Q: The target is p53 and DNA damage-regulated protein 1 from Diptera.

Target sequence: MSQAELDKSIEIITRTEELADKILVNKQELTVMDRRRQETREALRLIEKSDEPKVWITIGSMLVKMKRAQAIQLLKKDQEQINQQINLIYSEQKILVNKHRDVEFKAPFSGTNIKPLDRKEFDALKASLPML

Starting minibinder: ESFIEKIAKFAEDNDIEVEFKEKIDDPEQQIREARLIVELFKILIEDGGKDSEEAEELLAEAEKEFAKLVKEIIEEEREQ

This is the structural model for those sequences.
Amino acid sequence: MSQAELDKSIEIITRTEELADKILVNKQELTVMDRRRQETREALRLIEKSDEPKVWITIGSMLVKMKRAQAIQLLKKDQEQINQQINLIYSEQKILVNKHRDVEFKAPFSGTNIKPLDRKEFDALKASLPML
Amino acid sequence: ESFIEKIAKFAEDNDIEVEFKEKIDDPEQQIREARLIVELFKILIEDGGKDSEEAEELLAEAEKEFAKLVKEIIEEEREQ
Repeated sequence: MSQAELDKSIEIITRTEELADKILVNKQELTVMDRRRQETREALRLIEKSDEPKVWITIGSMLVKMKRAQAIQLLKKDQEQINQQINLIYSEQKILVNKHRDVEFKAPFSGTNIKPLDRKEFDALKASLPML
Repeated sequence: ESFIEKIAKFAEDNDIEVEFKEKIDDPEQQIREARLIVELFKILIEDGGKDSEEAEELLAEAEKEFAKLVKEIIEEEREQ
């Protein structure tokens, strides 16, 4: 095996491992986000069944007692945001999985120039989603 | 006066009860809190309660706090 062939094989392995690591991190984030989604769904279900005119809800470091209808509106907005974040992570995961498959299948000729977001870019995008 | 104090005063004036819990240290949860505060004021404005001008001023401040928090987190990550 020539040195050029060895160098290319090492690069493919390194790239494959980098993609696999990003895929694993995103799987872990999807698990966390799905848990948050289920918690919001349960809270919303309980409040919708309540006949109390006002309910206590948690907003980060605050407990707020507000009209039941307003609490439902707020929780639905939170649910929408969580769903948007899940969809964004899932879309990135599909790109990563396809790119990982392409690198393995098309060695020695790598196929795609599409880059997933780096971690900082992805975190910034998630943080700004309510403004979109 | 701080933004949290403004929220507490507005809540008292509008028959909304607020209790404060332990401070959140997680940046992602801080962002979620800031976003939910923005959405809260949007809902209060839509319902047309007392002093909608004050609610709109607080909404504008909540949006500024949210944007500031997002910017600080991006800059902190770049320095690491």

A: All structures and binding outcomes here are computed predictions, not assay measurements.

Q: What does E28W/R35Q/L44T do to the starting binder?

A: It is predicted to be severely damaging, so the start is kept. All the swaps lie in binder helix 2. Q35 retains the old arginine's contact with target Q81, adding a hydrogen bond there and a contact with target P130. Positions 28 and 44 only graze the target, before and after. These contacts leave the loss unexplained.

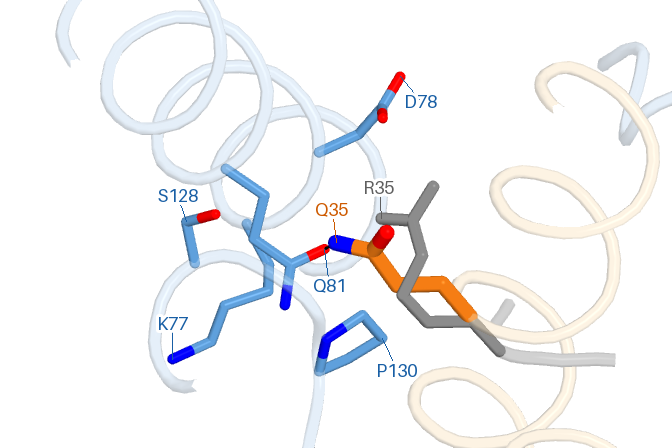
Binder swap R35Q near target Q81 and P130, with the old side chain gray, the new one orange and target residues blue. The close-ups each come from a single predicted structure, whose polar contacts are dashed; the discussion ignores those that don't recur across predictions.

Q: And A11L/E77K, in binder helices 1 and 3?

A: Predicted affinity rises, making this the best design so far. Neither old residue has a steady target contact, while L11 brushes target V64 and K77 brushes target E29. Elsewhere, binder I4 and I7 settle against target M62, and binder E17 gains a salt bridge to target K65. The larger leucine may help seat helix 1, though the swaps are not tested separately.

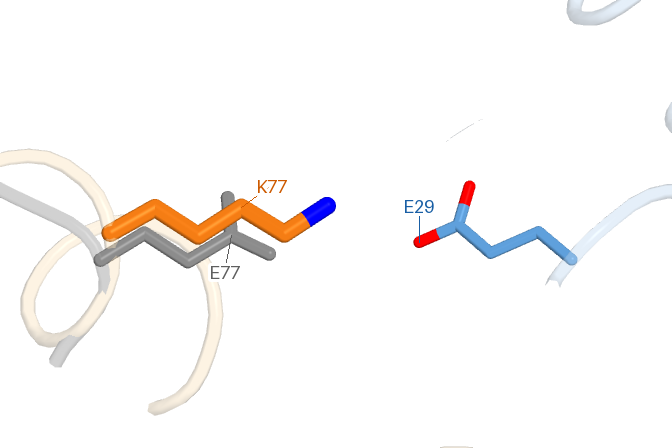
Binder swap E77K near target E29, with the old binder laid onto the new pose.

Q: With those carried forward, how does I7V/E19R/K21L fare?

A: It is predicted to be tolerated, with no gain, and is not kept. V7 still meets target M62. In the binder's strand, R19 lies against target W56 and keeps the backbone hydrogen bond to target L63, as glutamate does. L21 preserves the lysine's contacts with target S61 and L63 and adds M62. Backbone pairing between strands can accept varied side chains, which may explain the tolerance.

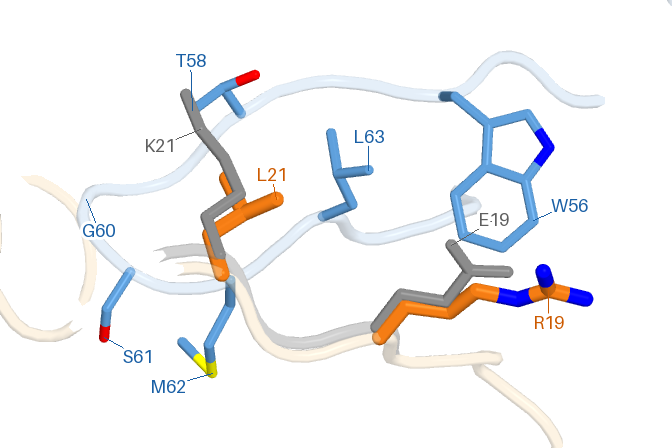
Binder swaps K21L and E19R beside target W56, S61, M62 and L63.

Q: What about L11V/I24V/E39W?

A: This mutant is expected to reduce affinity sharply and is dropped. The shorter V11 no longer reaches target V64, and loop residue V24 loses the isoleucine's contacts with target G60 and S61. W39 leans more firmly on target K77 than the glutamate does, but binder I4 and I7 leave target M62. Lost nonpolar contact is a plausible cause, with no single swap isolated.

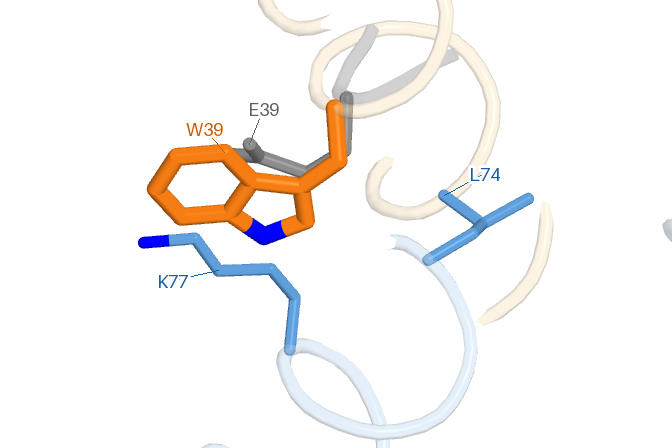
Binder swap E39W beside target L74 and K77.

Q: What happens with E17L/E19N, both in the binder's strand?

A: Predicted affinity holds steady, so the best design so far stays. L17 gives up the salt bridge to target K65 but still rests against it and target W56. N19 also touches W56, and the backbone bonds to target K65 and L63 survive. The salt bridge therefore looks dispensable.

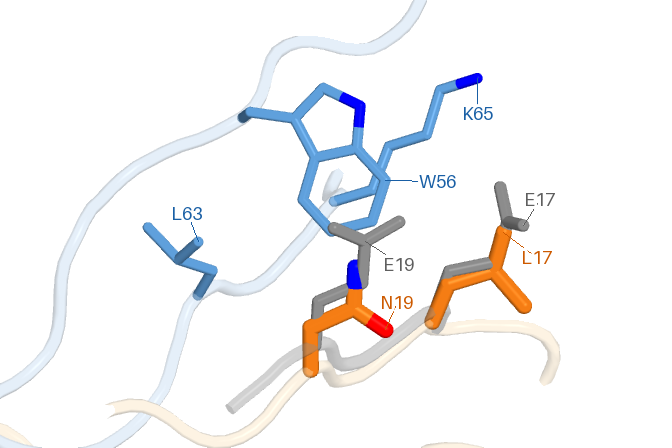
Binder swaps E17L and E19N beside target W56, L63 and K65.

Q: How does D15E/I37T/K77Y compare?

A: It underperforms in silico and is set aside. E15 keeps the backbone hydrogen bond with target K54, while Y77 loses the lysine's faint contact with target E29. In helix 2, I37 sits against target M62, but the smaller, polar threonine only skims M62 and I59. Binder I4 also leaves target M62, and binder L40 leaves target L74. Poorer coverage of this hydrophobic surface may be the cost.

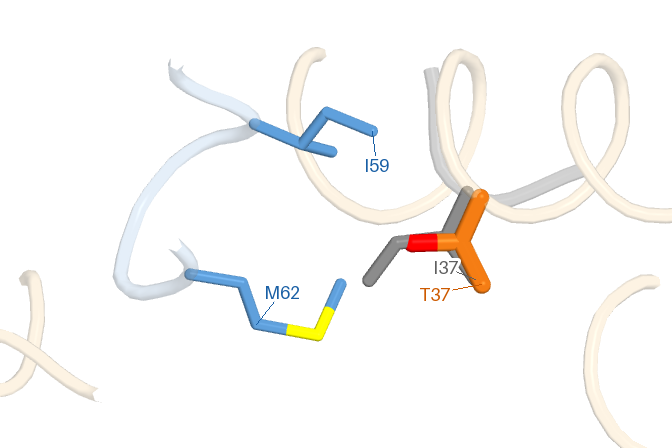
Binder swap I37T beside target I59 and M62.

Q: What is the prediction for E19D/E33L?

A: It is predicted to destabilize the complex greatly and is discarded. D19 keeps the backbone bond to target L63 but loses contact with target W56. E33, in helix 2, hydrogen-bonds to target S61, including its backbone. Leucine cannot do that and touches target M62 instead. Binder I4 and I7 lose M62 as well. Either swap could be responsible, and a new backbone bond between binder E22 and target S61 does not appear to compensate.

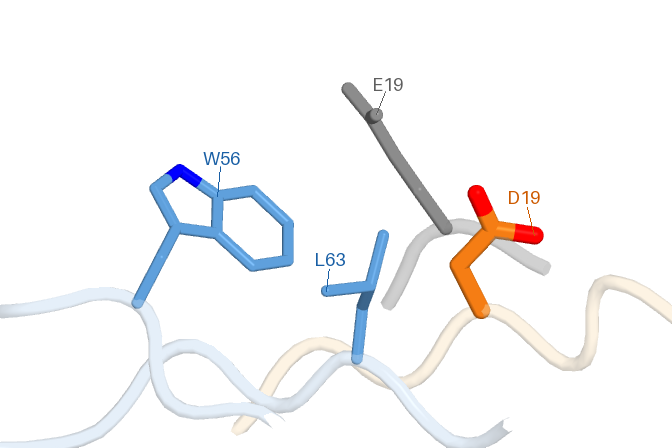
Binder swap E19D beside target W56 and L63.

Q: And E19Q/E22W?

A: Predicted affinity is about unchanged, and neither swap is adopted. Q19 retains both the contact with target W56 and the backbone bond to target L63. Loop position 22 only grazes target S61 as either residue, so the large ring finds little to do. Binder E17 loses its salt bridge to target K65, again without evident cost.

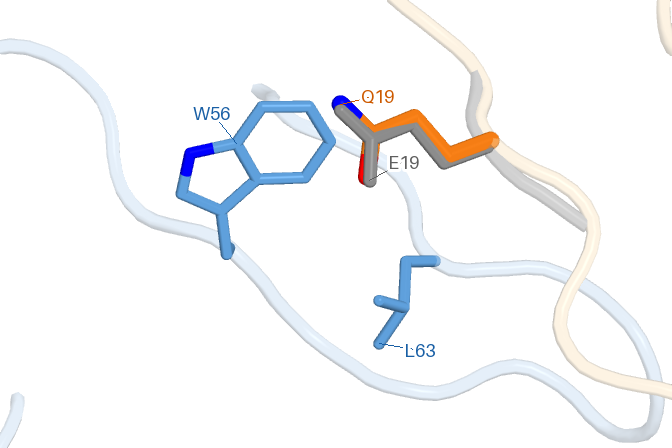
Binder swap E19Q beside target W56 and L63.

Q: What does I24P/D47S do?

A: The pair is predicted to be tolerated, leaving the best design so far in place. Proline fits against the target's G60 and S61 loop as isoleucine does, and S47, in helix 2, takes over the aspartate's hydrogen bond to target Q70. A hydroxyl seems sufficient there. Binder E28 gains a salt bridge to target R36 and binder E46 a hydrogen bond to target Q73, while binder L40 slips off target L74.

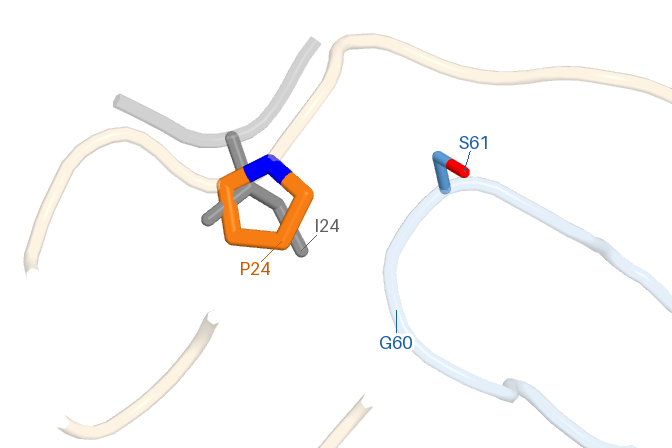
Binder swap I24P beside target G60 and S61.

Q: How about E19R/E28S/E63K?

A: This mutant is predicted to be advantageous and becomes the best design so far. E28 sits near target E29, a like charge, whereas S28 removes that pairing and hydrogen-bonds to target R36. R19 keeps the glutamate's contacts with target W56 and L63, and position 63, in helix 3, has no steady target contact either way. Binder E17 loses its bridge to target K65. Relief of repulsion at 28 is a reasonable explanation, though no mutant isolates it.

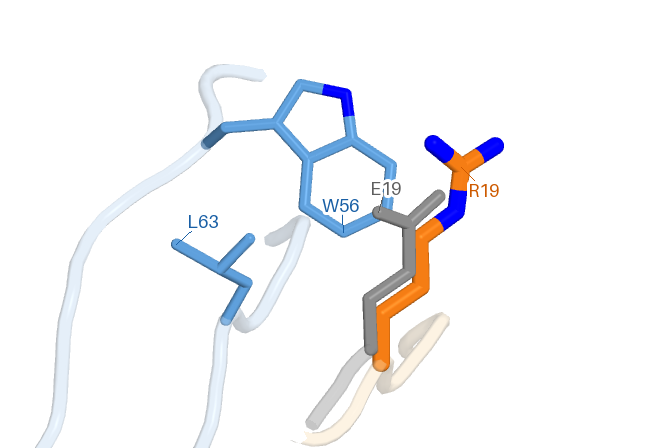
Binder swap E19R beside target W56 and L63.

Q: Building on those swaps, what does Q29D/I31V/R32H give?

A: Predicted affinity stays level, so it is not kept. In helix 2, D29 turns a simple contact with target R36 into a salt bridge, but binder D26 loses its own bridge to that arginine. H32 avoids the like-charge approach of R32 to target R36, yet gives up a hydrogen bond to target T40 and trades the salt bridge with target D78 for a hydrogen bond. Position 31 stays off the interface. The gains and losses may cancel.

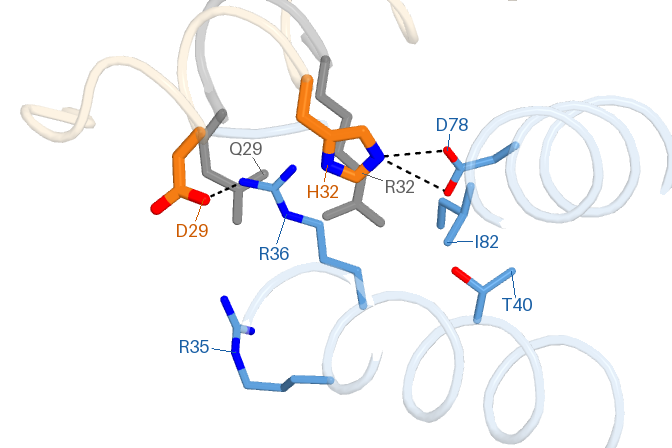
Binder swaps R32H and Q29D beside target R36, T40 and D78.

Q: What about E17R/L36F?

A: Predicted affinity falls, and the mutant is dropped. R17 keeps the contact with target W56 and the backbone bond to target K65, though it brings a positive charge near that lysine. In helix 2, F36 touches target I59, L74 and D78 as leucine does and adds L75, but binder L40 loses target M66. The ring may crowd this hydrophobic patch, or the charge may be unwelcome.

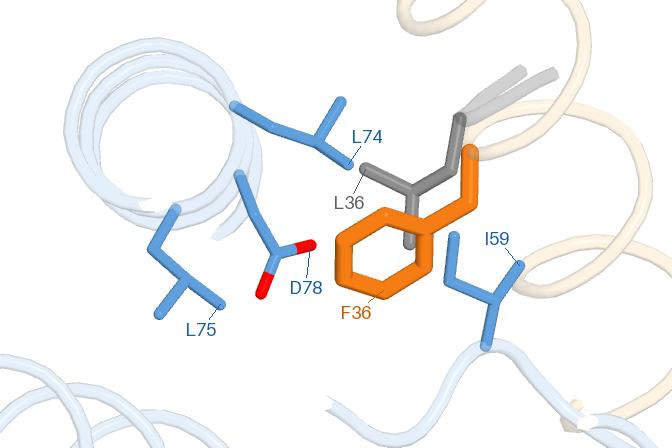
Binder swap L36F among target I59, L74, L75 and D78.

Q: And I24L/Q29D?

A: It performs about equally in silico and is not adopted. L24 keeps the contact with target G60 and adds S61. D29 again gains a salt bridge to target R36 as binder D26 loses one, which looks like an exchange of partners. A new bridge from binder R35 to target D78 brings no evident benefit.

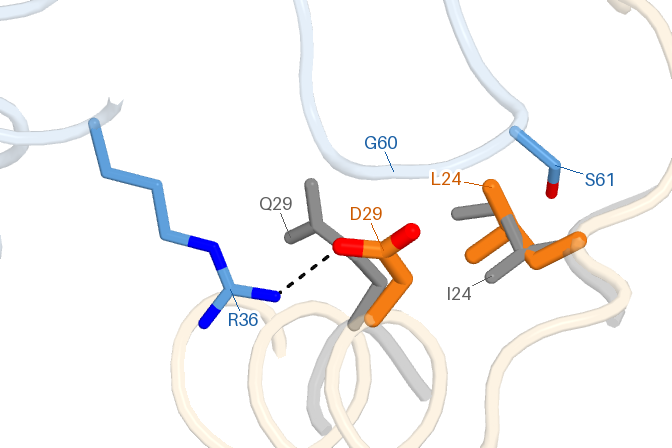
Binder swaps I24L and Q29D beside target R36, G60 and S61.

Q: What if the pair is Q29D/D47E?

A: Affinity is expected to stay much the same, and the best design so far stands. D29 once more replaces binder D26 at target R36. The longer E47 keeps the hydrogen bond to target Q70 and also lies against it, while binder I43 loses contact with Q70. Position 47 seems to accept several polar side chains.

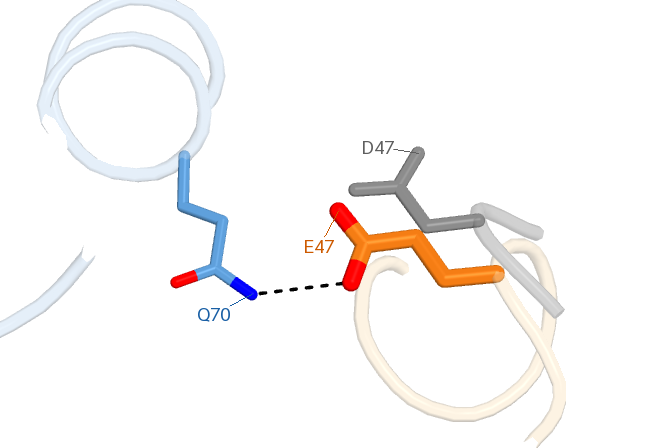
Binder swap D47E beside target Q70.

Q: How does D15P/S28Q/I43A fare?

A: It is predicted to destabilize the complex and is left behind. P15 loses the backbone hydrogen bond with target K54. Q28 gives up the serine's bond to target R36 and just grazes target Q85. In helix 2, I43 spans target Q70, Q73 and L74, while alanine reaches only Q70, and binder L36 also loses L74. Each swap removes an interaction, so any could contribute, despite some added contacts elsewhere.

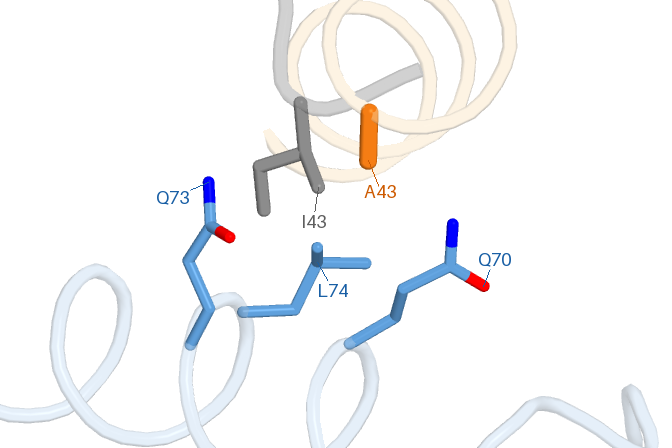
Binder swap I43A beside target Q70, Q73 and L74.

Q: What happens with E17R/E33L/I43K?

A: It underperforms drastically in silico and is discarded. The binder cannot be placed reliably, so the new contacts are unknown. The swaps remove the hydrogen bonds from binder E33 to target S61, put a charge where binder I43 meets target L74, and reverse the charge beside target K65. E17R and E33L each appear in an earlier mutant with lower predicted affinity, but never alone.

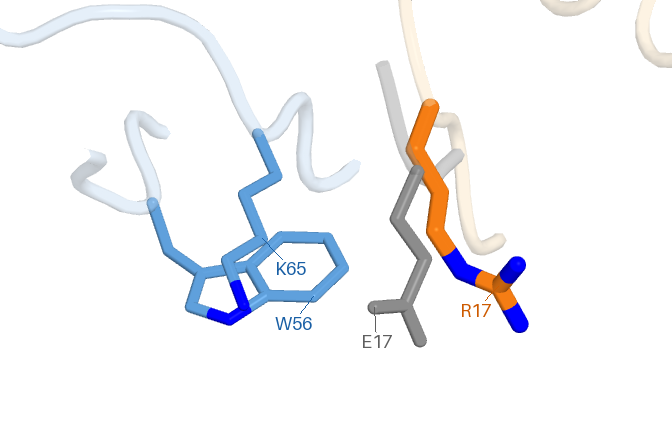
Binder swap E17R with target W56 and K65.

Q: And R19Q/K21A?

A: It is predicted to be tolerated, without improvement, and is not kept. Q19 retains the contact with target W56 and the backbone bond to target L63, and now also rests against L63. A21 loses the lysine's side-chain contacts with target S61 and L63 but keeps the backbone bond to S61, suggesting that the backbone matters most at 21.

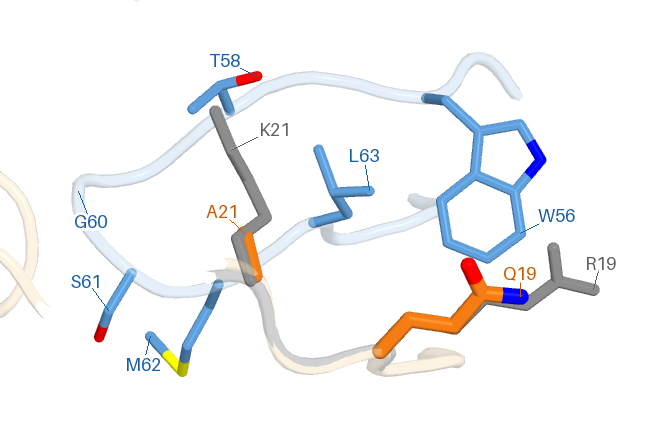
Binder swaps R19Q and K21A beside target W56, S61 and L63.

Q: What does I7V/R32H do?

A: Predicted affinity shows no clear change, so these swaps are not carried forward. V7 touches target M62, which I7 does not steadily do in this design. H32 rests against target R36 and D78 and hydrogen-bonds to D78, replacing the arginine's salt bridge and bond to target T40. Binder D26 and Q29 lose target R36, so this again looks like an even trade.

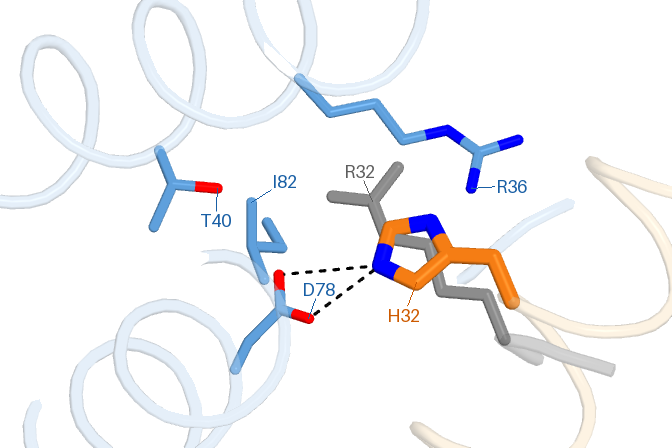
Binder swap R32H beside target R36, T40 and D78.

Q: Which design comes out best overall?

A: The one carrying A11L/E19R/E28S/E63K/E77K, which outperforms the start in silico and has a confidently predicted interface.

Final sequence: ESFIEKIAKFLEDNDIEVRFKEKIDDPSQQIREARLIVELFKILIEDGGKDSEEAEELLAEAKKEFAKLVKEIIEEKREQ

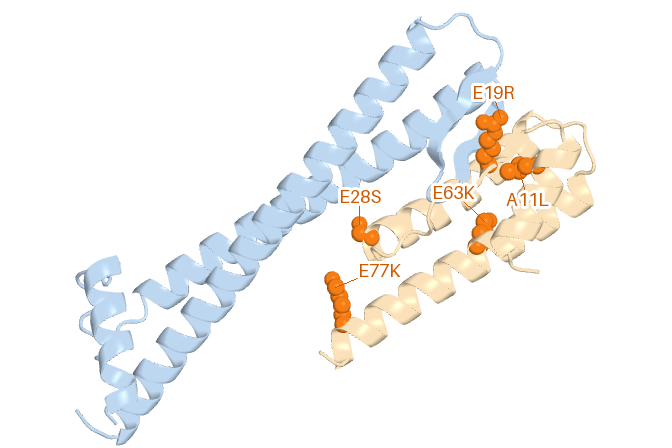
The whole final complex, with the target pale blue, the binder pale orange and side chains that differ from the start as orange spheres.

Q: What does this target want from a binder?

A: The predictions favor backbone pairing from binder 17, 19 and 21 to target K65, L63 and S61. Side chains there can vary, with glutamate, arginine, asparagine and glutamine at 19 all maintaining contact with target W56. They also favor nonpolar coverage: binder I4, V18, F20 and I37 around target M62, and binder L36, L40 and I43 across target I59, M66 and L74. Leucine suits binder 11, and isoleucine, leucine or proline suits 24.

Among polar contacts, the predictions favor binder E33 bonding to target S61, serine at binder 28 near target R36, arginine or histidine at binder 32 facing target D78, and a hydrogen-bonding residue at binder 47 for target Q70. Extra salt bridges offer little on their own.

The changes to avoid, all inferred from combined swaps, are smaller or polar residues at binder 11, 37 and 43, valine at 24, leucine at 33, and bulky rings at 28, 36 and 39. Proline at 15, arginine at 17 and aspartate at 19 likewise appear only in mutants with lower predicted affinity.